Substitutions in a nanobody designed against a HicB-like antitoxin protein

The target was the HicB-like antitoxin of toxin-antitoxin system domain-containing protein from Lactobacillaceae.

Target sequence: MSKTKIVVYPAVFIQDIETQTFTIIFPDIPSAISQADTLGDALVNAEEVLGLMLYDEAALPTPSSAEKVQQAYPHDRVQLVAVDLIKAAKTVTKPLVKKNTTIPADLAREASERGINFSAVLTQALKRELEKA

Starting nanobody (VHH), numbered sequentially: QLQLQESGPGLVKPSETLSLTCTVSGGSVLSKHSALGWIRQPPGKGLEWIGHILHIGRTIYNPSLENRVTISVDTSKNQFSLKLSSVTAADTAVYYCARRDYSKKGFDHRGQGTLVTVSS

In silico complex, binder last:
Amino acid sequence: MSKTKIVVYPAVFIQDIETQTFTIIFPDIPSAISQADTLGDALVNAEEVLGLMLYDEAALPTPSSAEKVQQAYPHDRVQLVAVDLIKAAKTVTKPLVKKNTTIPADLAREASERGINFSAVLTQALKRELEKA
Amino acid sequence: QLQLQESGPGLVKPSETLSLTCTVSGGSVLSKHSALGWIRQPPGKGLEWIGHILHIGRTIYNPSLENRVTISVDTSKNQFSLKLSSVTAADTAVYYCARRDYSKKGFDHRGQGTLVTVSS
């Protein structure tokens, strides 16, 4: 059974007059800020940042009404933005780091010819080593 | 290489105004892909964000502080500042200036922090 957790908050889309780009803010979630060059990207980025800021929060702020937010921002576009927090949590990827290493040239050539993913093999090998006591 | 450095008095008397400056080097104080802001950590507690200033000149403050806080920018000095009025002992904390990349949850750059103690 697939679970969802949909939350909805009003967002303010502030358009820069000179560049015609958008800054997106959420009055109820002050840390949720985003930027986009087009309105379409702004809508996508608003959902992404809303999920990013809330996916692991135990206590969620109460959403303001869109009407009250519009009164506070009379010259900006105000729109409700929804996100599934269960889905957002799954899209938070594990951090990756770059590690430079040196391996024998003949081994590297043969692995490359076979299409072996070096990062995947290294990750599995490190997991096995870390399981040893 | 972007660097942020806090400066200002370490001791402030109750009811007075806490004032800090952040000097930005290795990058611009204004950017459309990030916001600059202030966070603080009271002793033995977690980080509390104070506010951000956006490249369009708008500020966003923590609602619990918004009637006491002002954040401003001086682009000619590549600096931004914090003023927190009417301080009490509850405002004693380590204060950090920081940059928040809009694609990340946390702050991607922050200063080393400066302790501000509110005491008679």

All structures were modelled, and every outcome reflects a prediction about the interface rather than a measured affinity.

(1) The first mutant carried lysine in place of Tyr102 in the nanobody's CDR3, and predicted affinity fell. Tyrosine had rested against Ile33, Ser34 and Gln35 on a target strand, whereas the lysine mutant could not be placed reliably. A flexible, charged chain probably covered this strand less well than a flat ring. The starting design remained the incumbent, the best design so far.

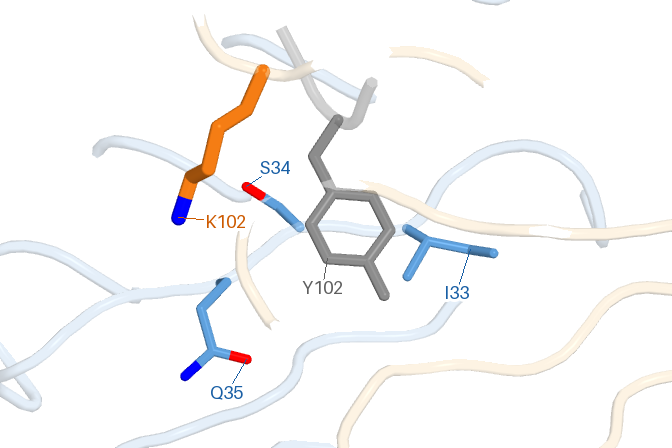
Lysine (orange) in place of Tyr102 (gray), laid onto the earlier design's pose, with target Ile33, Ser34 and Gln35 (blue). The close-ups each come from a single predicted structure, whose polar contacts are dashed; only those that persist from model to model count as bonds in the text.

(2) Leucine in place of Asp101 in CDR3 gave a far better predicted binder. Neither residue touched the target consistently, but the pose shifted. Binder His33 gained packing and a hydrogen bond with target Gln35, and binder Leu54 reached target Ile25. Meanwhile, binder Arg100 lost its hydrogen bond to target Ser31 and its contact with Met53, and binder Tyr102 left target Ser34. The benefit may have been indirect, with removal of the charge letting the loop settle differently. This mutant became the incumbent.

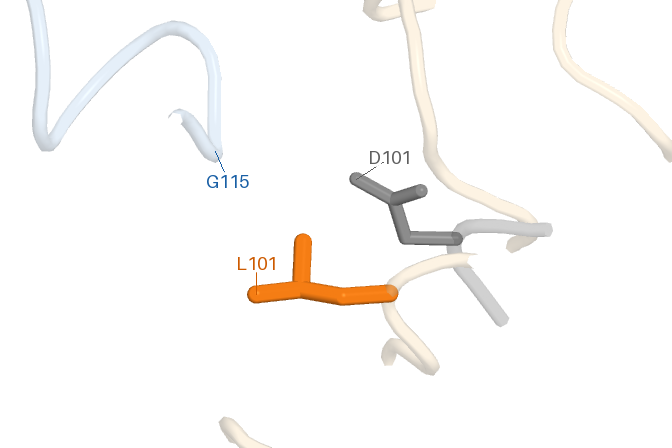
Leucine in place of Asp101, with target Gly115.

(3) With glycine in place of Ser103 in CDR3, predicted affinity was essentially unchanged. The backbone hydrogen bond to target Ile33 survived, as it required no side chain. Serine's hydrogen bond to target Ser34 disappeared, perhaps offset by binder Tyr102 returning to that residue and by a backbone hydrogen bond from binder Lys32 to target Gln35. The incumbent was retained.

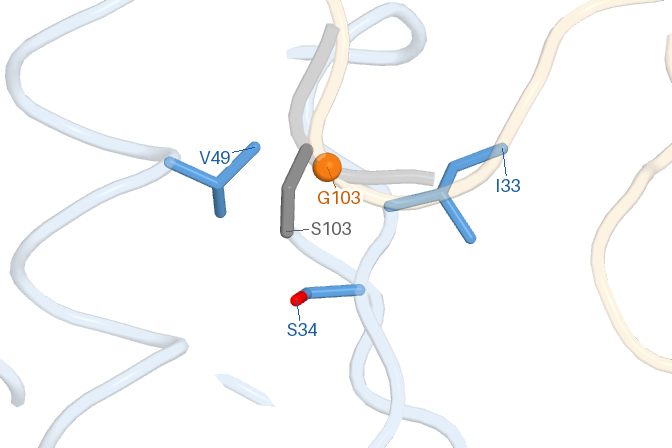
Glycine in place of Ser103, with target Ile33, Ser34 and Val49.

(4) Glutamine in place of Arg100 was combined with glycine in place of Ser103, and predicted affinity rose. Arginine had only leaned on target Ser31, whereas the shorter, neutral glutamine hydrogen-bonded to its backbone. The contact changes of mutant 3 recurred, binder His55 replaced His33 as a hydrogen-bond partner of target Gln35, and binder Leu54 left target Ile25. Since glycine alone had been neutral, the gain probably came from glutamine or from the pairing. Both substitutions were carried forward.

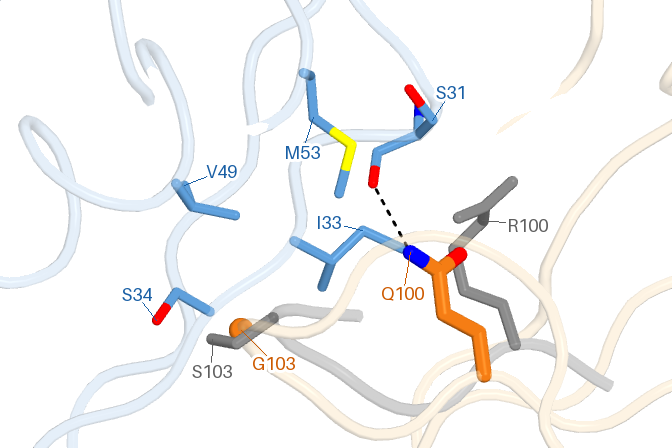
Glutamine in place of Arg100 and glycine in place of Ser103, with target Ser31, Ile33, Ser34 and Met53.

(5) A mutant with phenylalanine in place of Tyr102 and glycine in place of Lys104, both in CDR3, was a far poorer predicted binder. Phenylalanine kept the ring's contacts with target Thr23, Ile33, Ser34 and Gln35, and position 104 only grazed the target before and after. In CDR2, Leu54 moved from target Ile33 to Thr23, His55 lost target Gln35, and Ile56 lost target Ile14. The missing hydroxyl or a more flexible loop could have been responsible, and neither substitution was kept.

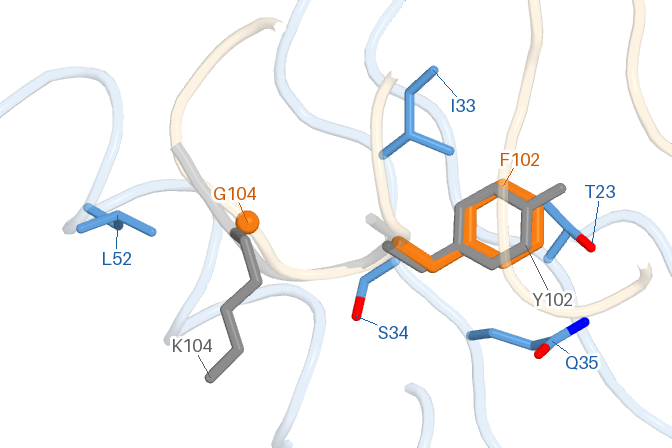
Phenylalanine in place of Tyr102 and glycine in place of Lys104, with target Thr23, Ile33, Ser34, Gln35 and Leu52.

(6) Glutamine in place of Tyr102 made predicted affinity fall sharply. The ring had covered target Thr23 and Ile33 through Gln35, and without it no dependable binding arrangement emerged. As with lysine, a polar chain seemed unable to replace a broad aromatic surface. Tyrosine stayed.

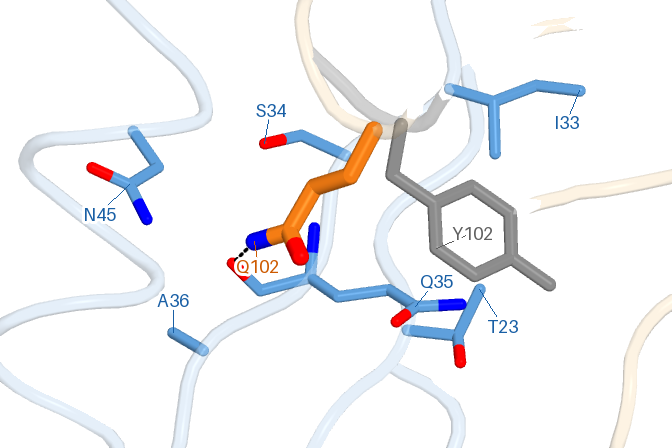
Glutamine in place of Tyr102, with target Thr23, Ile33, Ser34 and Gln35.

(7) Tryptophan in place of Gln100, together with methionine in place of Tyr102, produced a much poorer predicted binder. Tryptophan lay against target Ser31 without glutamine's hydrogen bond, and methionine reached target Ile33 through Gln35 but not Thr23. Binder Lys32 and His55 also lost their hydrogen bonds to target Gln35. Hydrophobic packing apparently did not compensate, although the two substitutions' effects could not be separated. Both were discarded.

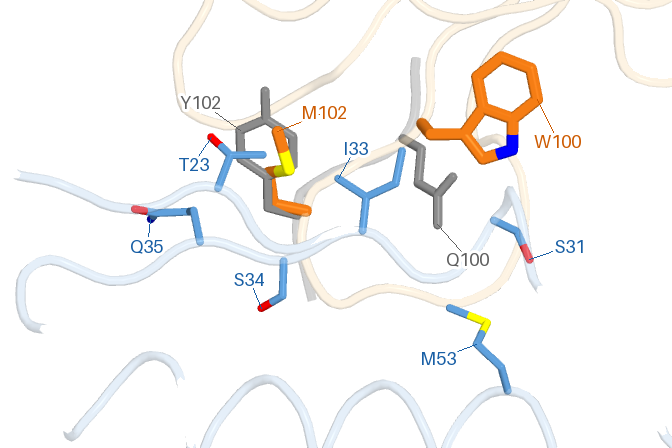
Tryptophan in place of Gln100 and methionine in place of Tyr102, with target Thr23, Ser31, Ile33, Ser34 and Gln35.

(8) With tyrosine in place of His33 in CDR1 and serine in place of Gly103, predicted affinity fell. Either ring at binder position 33 merely brushed target Gln35. Serine restored the hydrogen bond to target Ser34, and binder Gln100 added packing against target Ser31, so the contacts did not explain the decline. The incumbent stood.

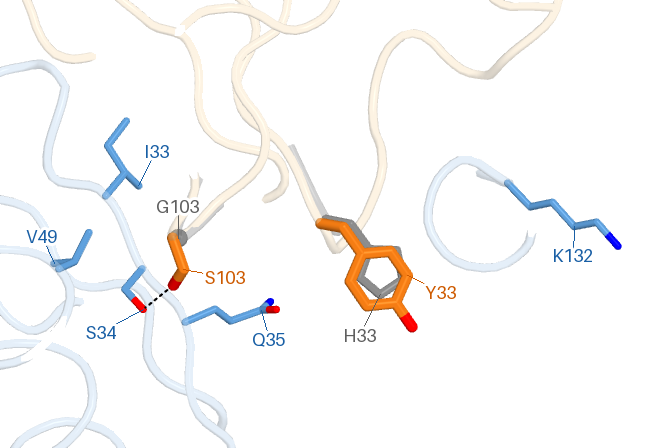
Tyrosine in place of His33 and serine in place of Gly103, with target Ile33, Ser34 and Gln35.

(9) Arginine in place of Ile56 in CDR2 yielded a far poorer predicted binder. Isoleucine had sat against target Ile14 and Asp16. Arginine formed salt bridges with target Asp16 and Glu18 but gave up Ile14, while binder Leu54 slipped from target Ile33 to Thr23 and binder His55 lost target Gln35. Charge pairs, which compete with water, were probably worth less here than the hydrophobic fit. Isoleucine was retained.

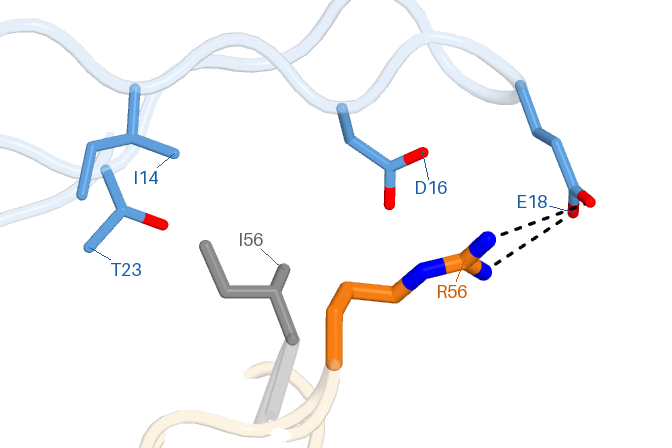
Arginine in place of Ile56, with target Ile14, Asp16, Glu18 and Thr23.

(10) Threonine in place of Lys32 in CDR1 accompanied histidine in place of Tyr102, and predicted affinity fell steeply. Threonine preserved the backbone hydrogen bond to target Gln35. Histidine stayed on the target strand and hydrogen-bonded to Gln35, but it no longer reached target Thr23, and binder His55 lost its own bond to Gln35. The smaller, more polar ring may have packed less well, though threonine could also have contributed. Neither was adopted.

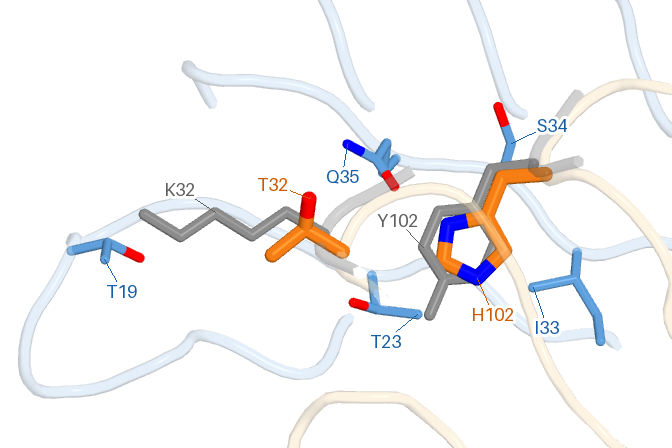
Threonine in place of Lys32 and histidine in place of Tyr102, with target Thr23, Ile33, Ser34 and Gln35.

(11) The mutant with arginine in place of Gly57 in CDR2 was a better predicted binder. Neither residue made a lasting target contact. Neighbouring Ile56 gained packing against target Thr23, while binder Lys32 and His55 lost their hydrogen bonds to target Gln35. Replacing glycine may have stiffened the loop, but the contacts offered no clear explanation. This mutant became the incumbent.

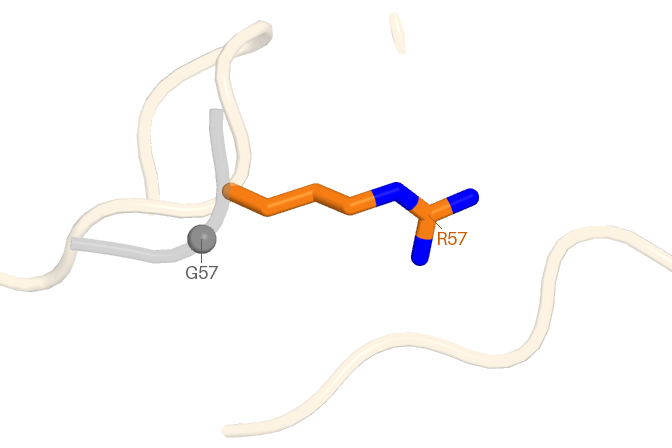
Arginine in place of Gly57, with no target residue near enough to draw.

(12) With aspartate in place of Ala35 in CDR1 and phenylalanine in place of Leu101, predicted affinity fell greatly. Binder position 35 stayed in marginal contact with target Ile33. Phenylalanine extended leucine's contact with target Gly115 to Arg114, while binder Ile56 lost target Thr23. A charge beside hydrophobic Ile33 or extra bulk at position 101 might each have been costly. The incumbent was unchanged.

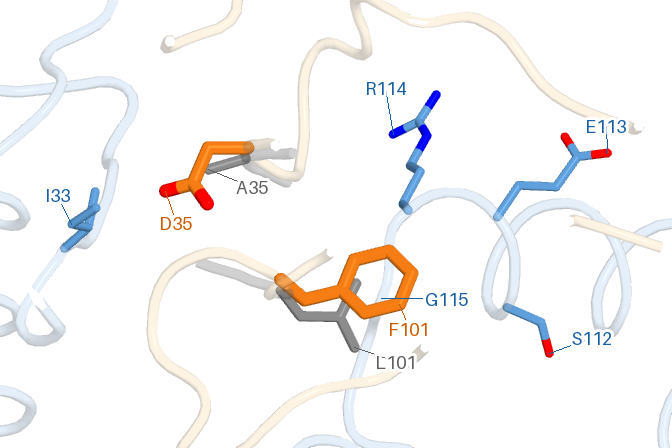
Aspartate in place of Ala35 and phenylalanine in place of Leu101, with target Ile33, Arg114 and Gly115.

(13) Histidine in place of Ser28 in CDR1 left predicted affinity about level. Serine had only skimmed target Glu113, and histidine found no regular partner, suggesting a peripheral position. The substitution was not carried forward.

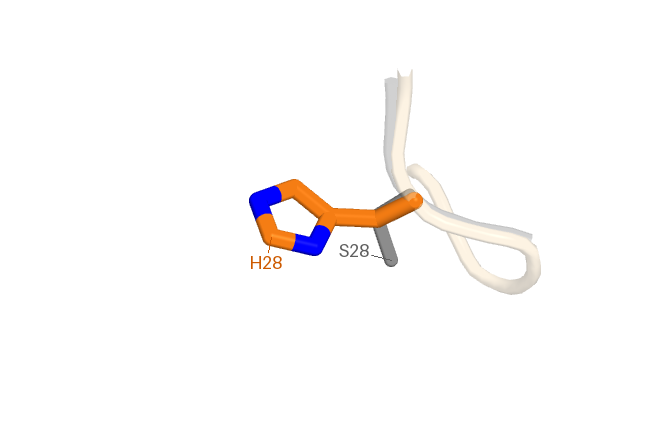
Histidine in place of Ser28, with no target residue near enough to draw.

(14) Leucine in place of Lys32, paired with aspartate in place of Arg99 in CDR3, made a much poorer predicted binder. Position 32 still scarcely met target Gln35, while aspartate lost arginine's faint contacts with target Ser112, Glu113 and Gly115. Binder Ile56 came away from target Ile14 and Thr23, and binder Leu54 traded target Ile33 for Thr23, although binder Ile60 gained target Tyr73. The charge changes may have disturbed the loops, but neither substitution was tested alone. Both were dropped.

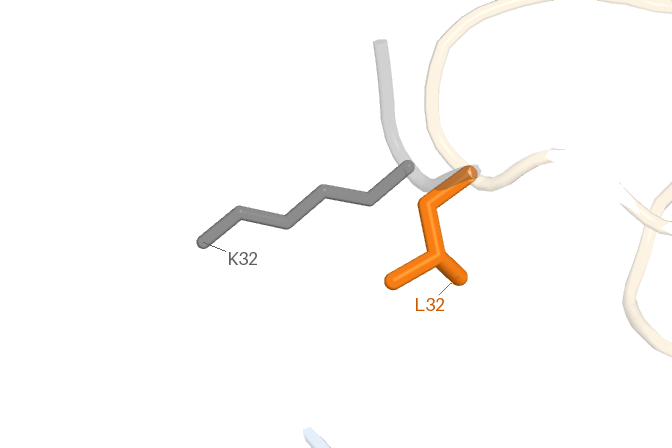
Leucine in place of Lys32, with no target residue near enough to draw.

(15) With leucine in place of Lys105 in CDR3, predicted affinity fell sharply. Lysine had lain along Leu52 and Met53 of a target helix and formed a salt bridge with target Asp56. Leucine kept only Met53, and binder Ile56 and Ile60 lost target Thr23 and Ile33, respectively. The site appeared to suit a long nonpolar stem with a positive tip, and lysine stayed.

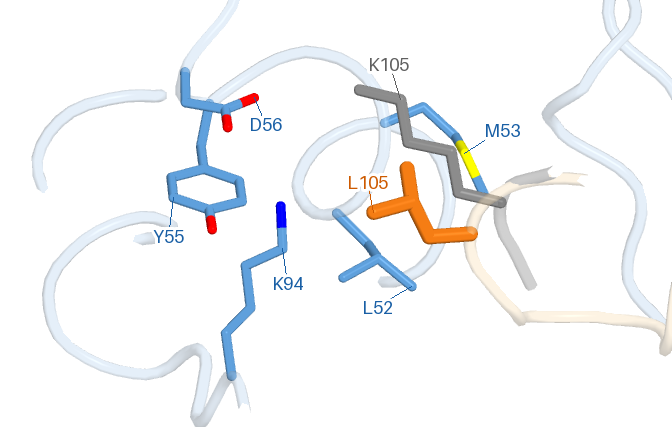
Leucine in place of Lys105, with target Leu52, Met53, Tyr55 and Asp56.

(16) Phenylalanine in place of Tyr102, this time alone, gave a far poorer predicted binder. The ring still covered target Ile33 through Gln35, but binder Ile56 lost target Thr23 and binder Ile60 lost target Ile33. This comparison isolated the tyrosine hydroxyl, which had no evident hydrogen bond to the target and may instead have helped organize the binder's loops. The incumbent was kept.

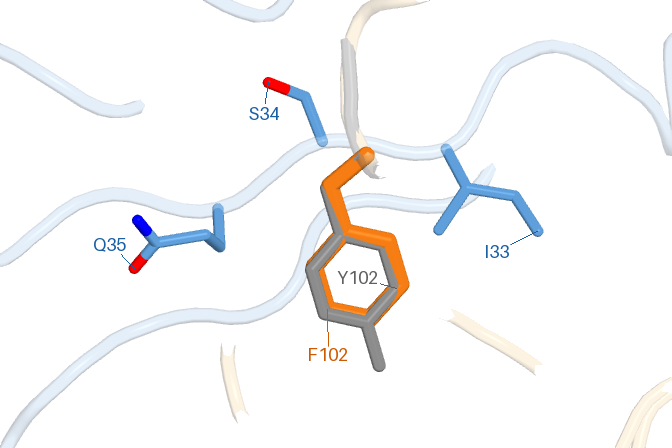
Phenylalanine in place of Tyr102, with target Ile33, Ser34 and Gln35.

The best design overall was mutant 11, a far better predicted binder than the start, with a confidently modelled interface. It carried arginine in place of Gly57, glutamine in place of Arg100, leucine in place of Asp101 and glycine in place of Ser103.

Final sequence: QLQLQESGPGLVKPSETLSLTCTVSGGSVLSKHSALGWIRQPPGKGLEWIGHILHIRRTIYNPSLENRVTISVDTSKNQFSLKLSSVTAADTAVYYCARQLYGKKGFDHRGQGTLVTVSS

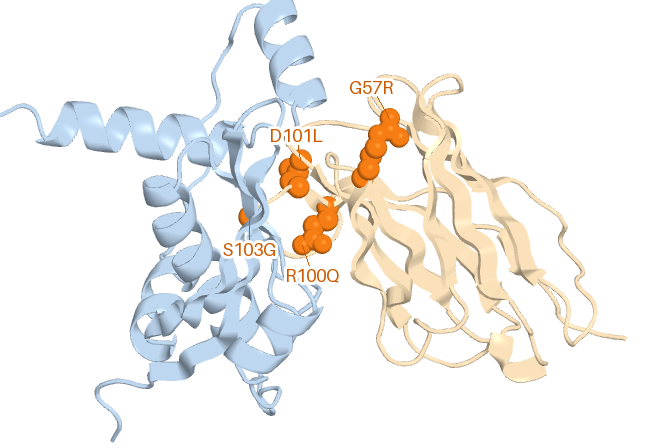
The whole final complex, with the target pale blue, the binder pale orange and side chains that differ from the start as orange spheres.

The predictions favored a CDR3 laid along the target strand from Ile33 to Gln35, with tyrosine at binder position 102. Every mutant that replaced it fared worse, even with phenylalanine. Nearby, they favored glutamine at 100 bonded to the backbone of target Ser31, leucine over aspartate at 101, a small residue at 103 pairing with the backbone of target Ile33, and lysine at 105 spanning target Leu52, Met53 and Asp56.

In CDR2, they favored hydrophobic Ile56 against target Ile14, and arginine over glycine at 57 despite its lack of direct contact. Binder His52, Leu54 and Ile60 gathered on target Ile33, binder Arg58 formed a salt bridge with target Asp76, and framework Trp49 met target Pro30, though none of these was varied. The predictions argued against trading hydrophobic packing for salt bridges at binder position 56 and against replacing the lysine at 105 with a shorter, neutral chain. On the weaker evidence of paired substitutions, they also disfavored aspartate at binder positions 35 and 99.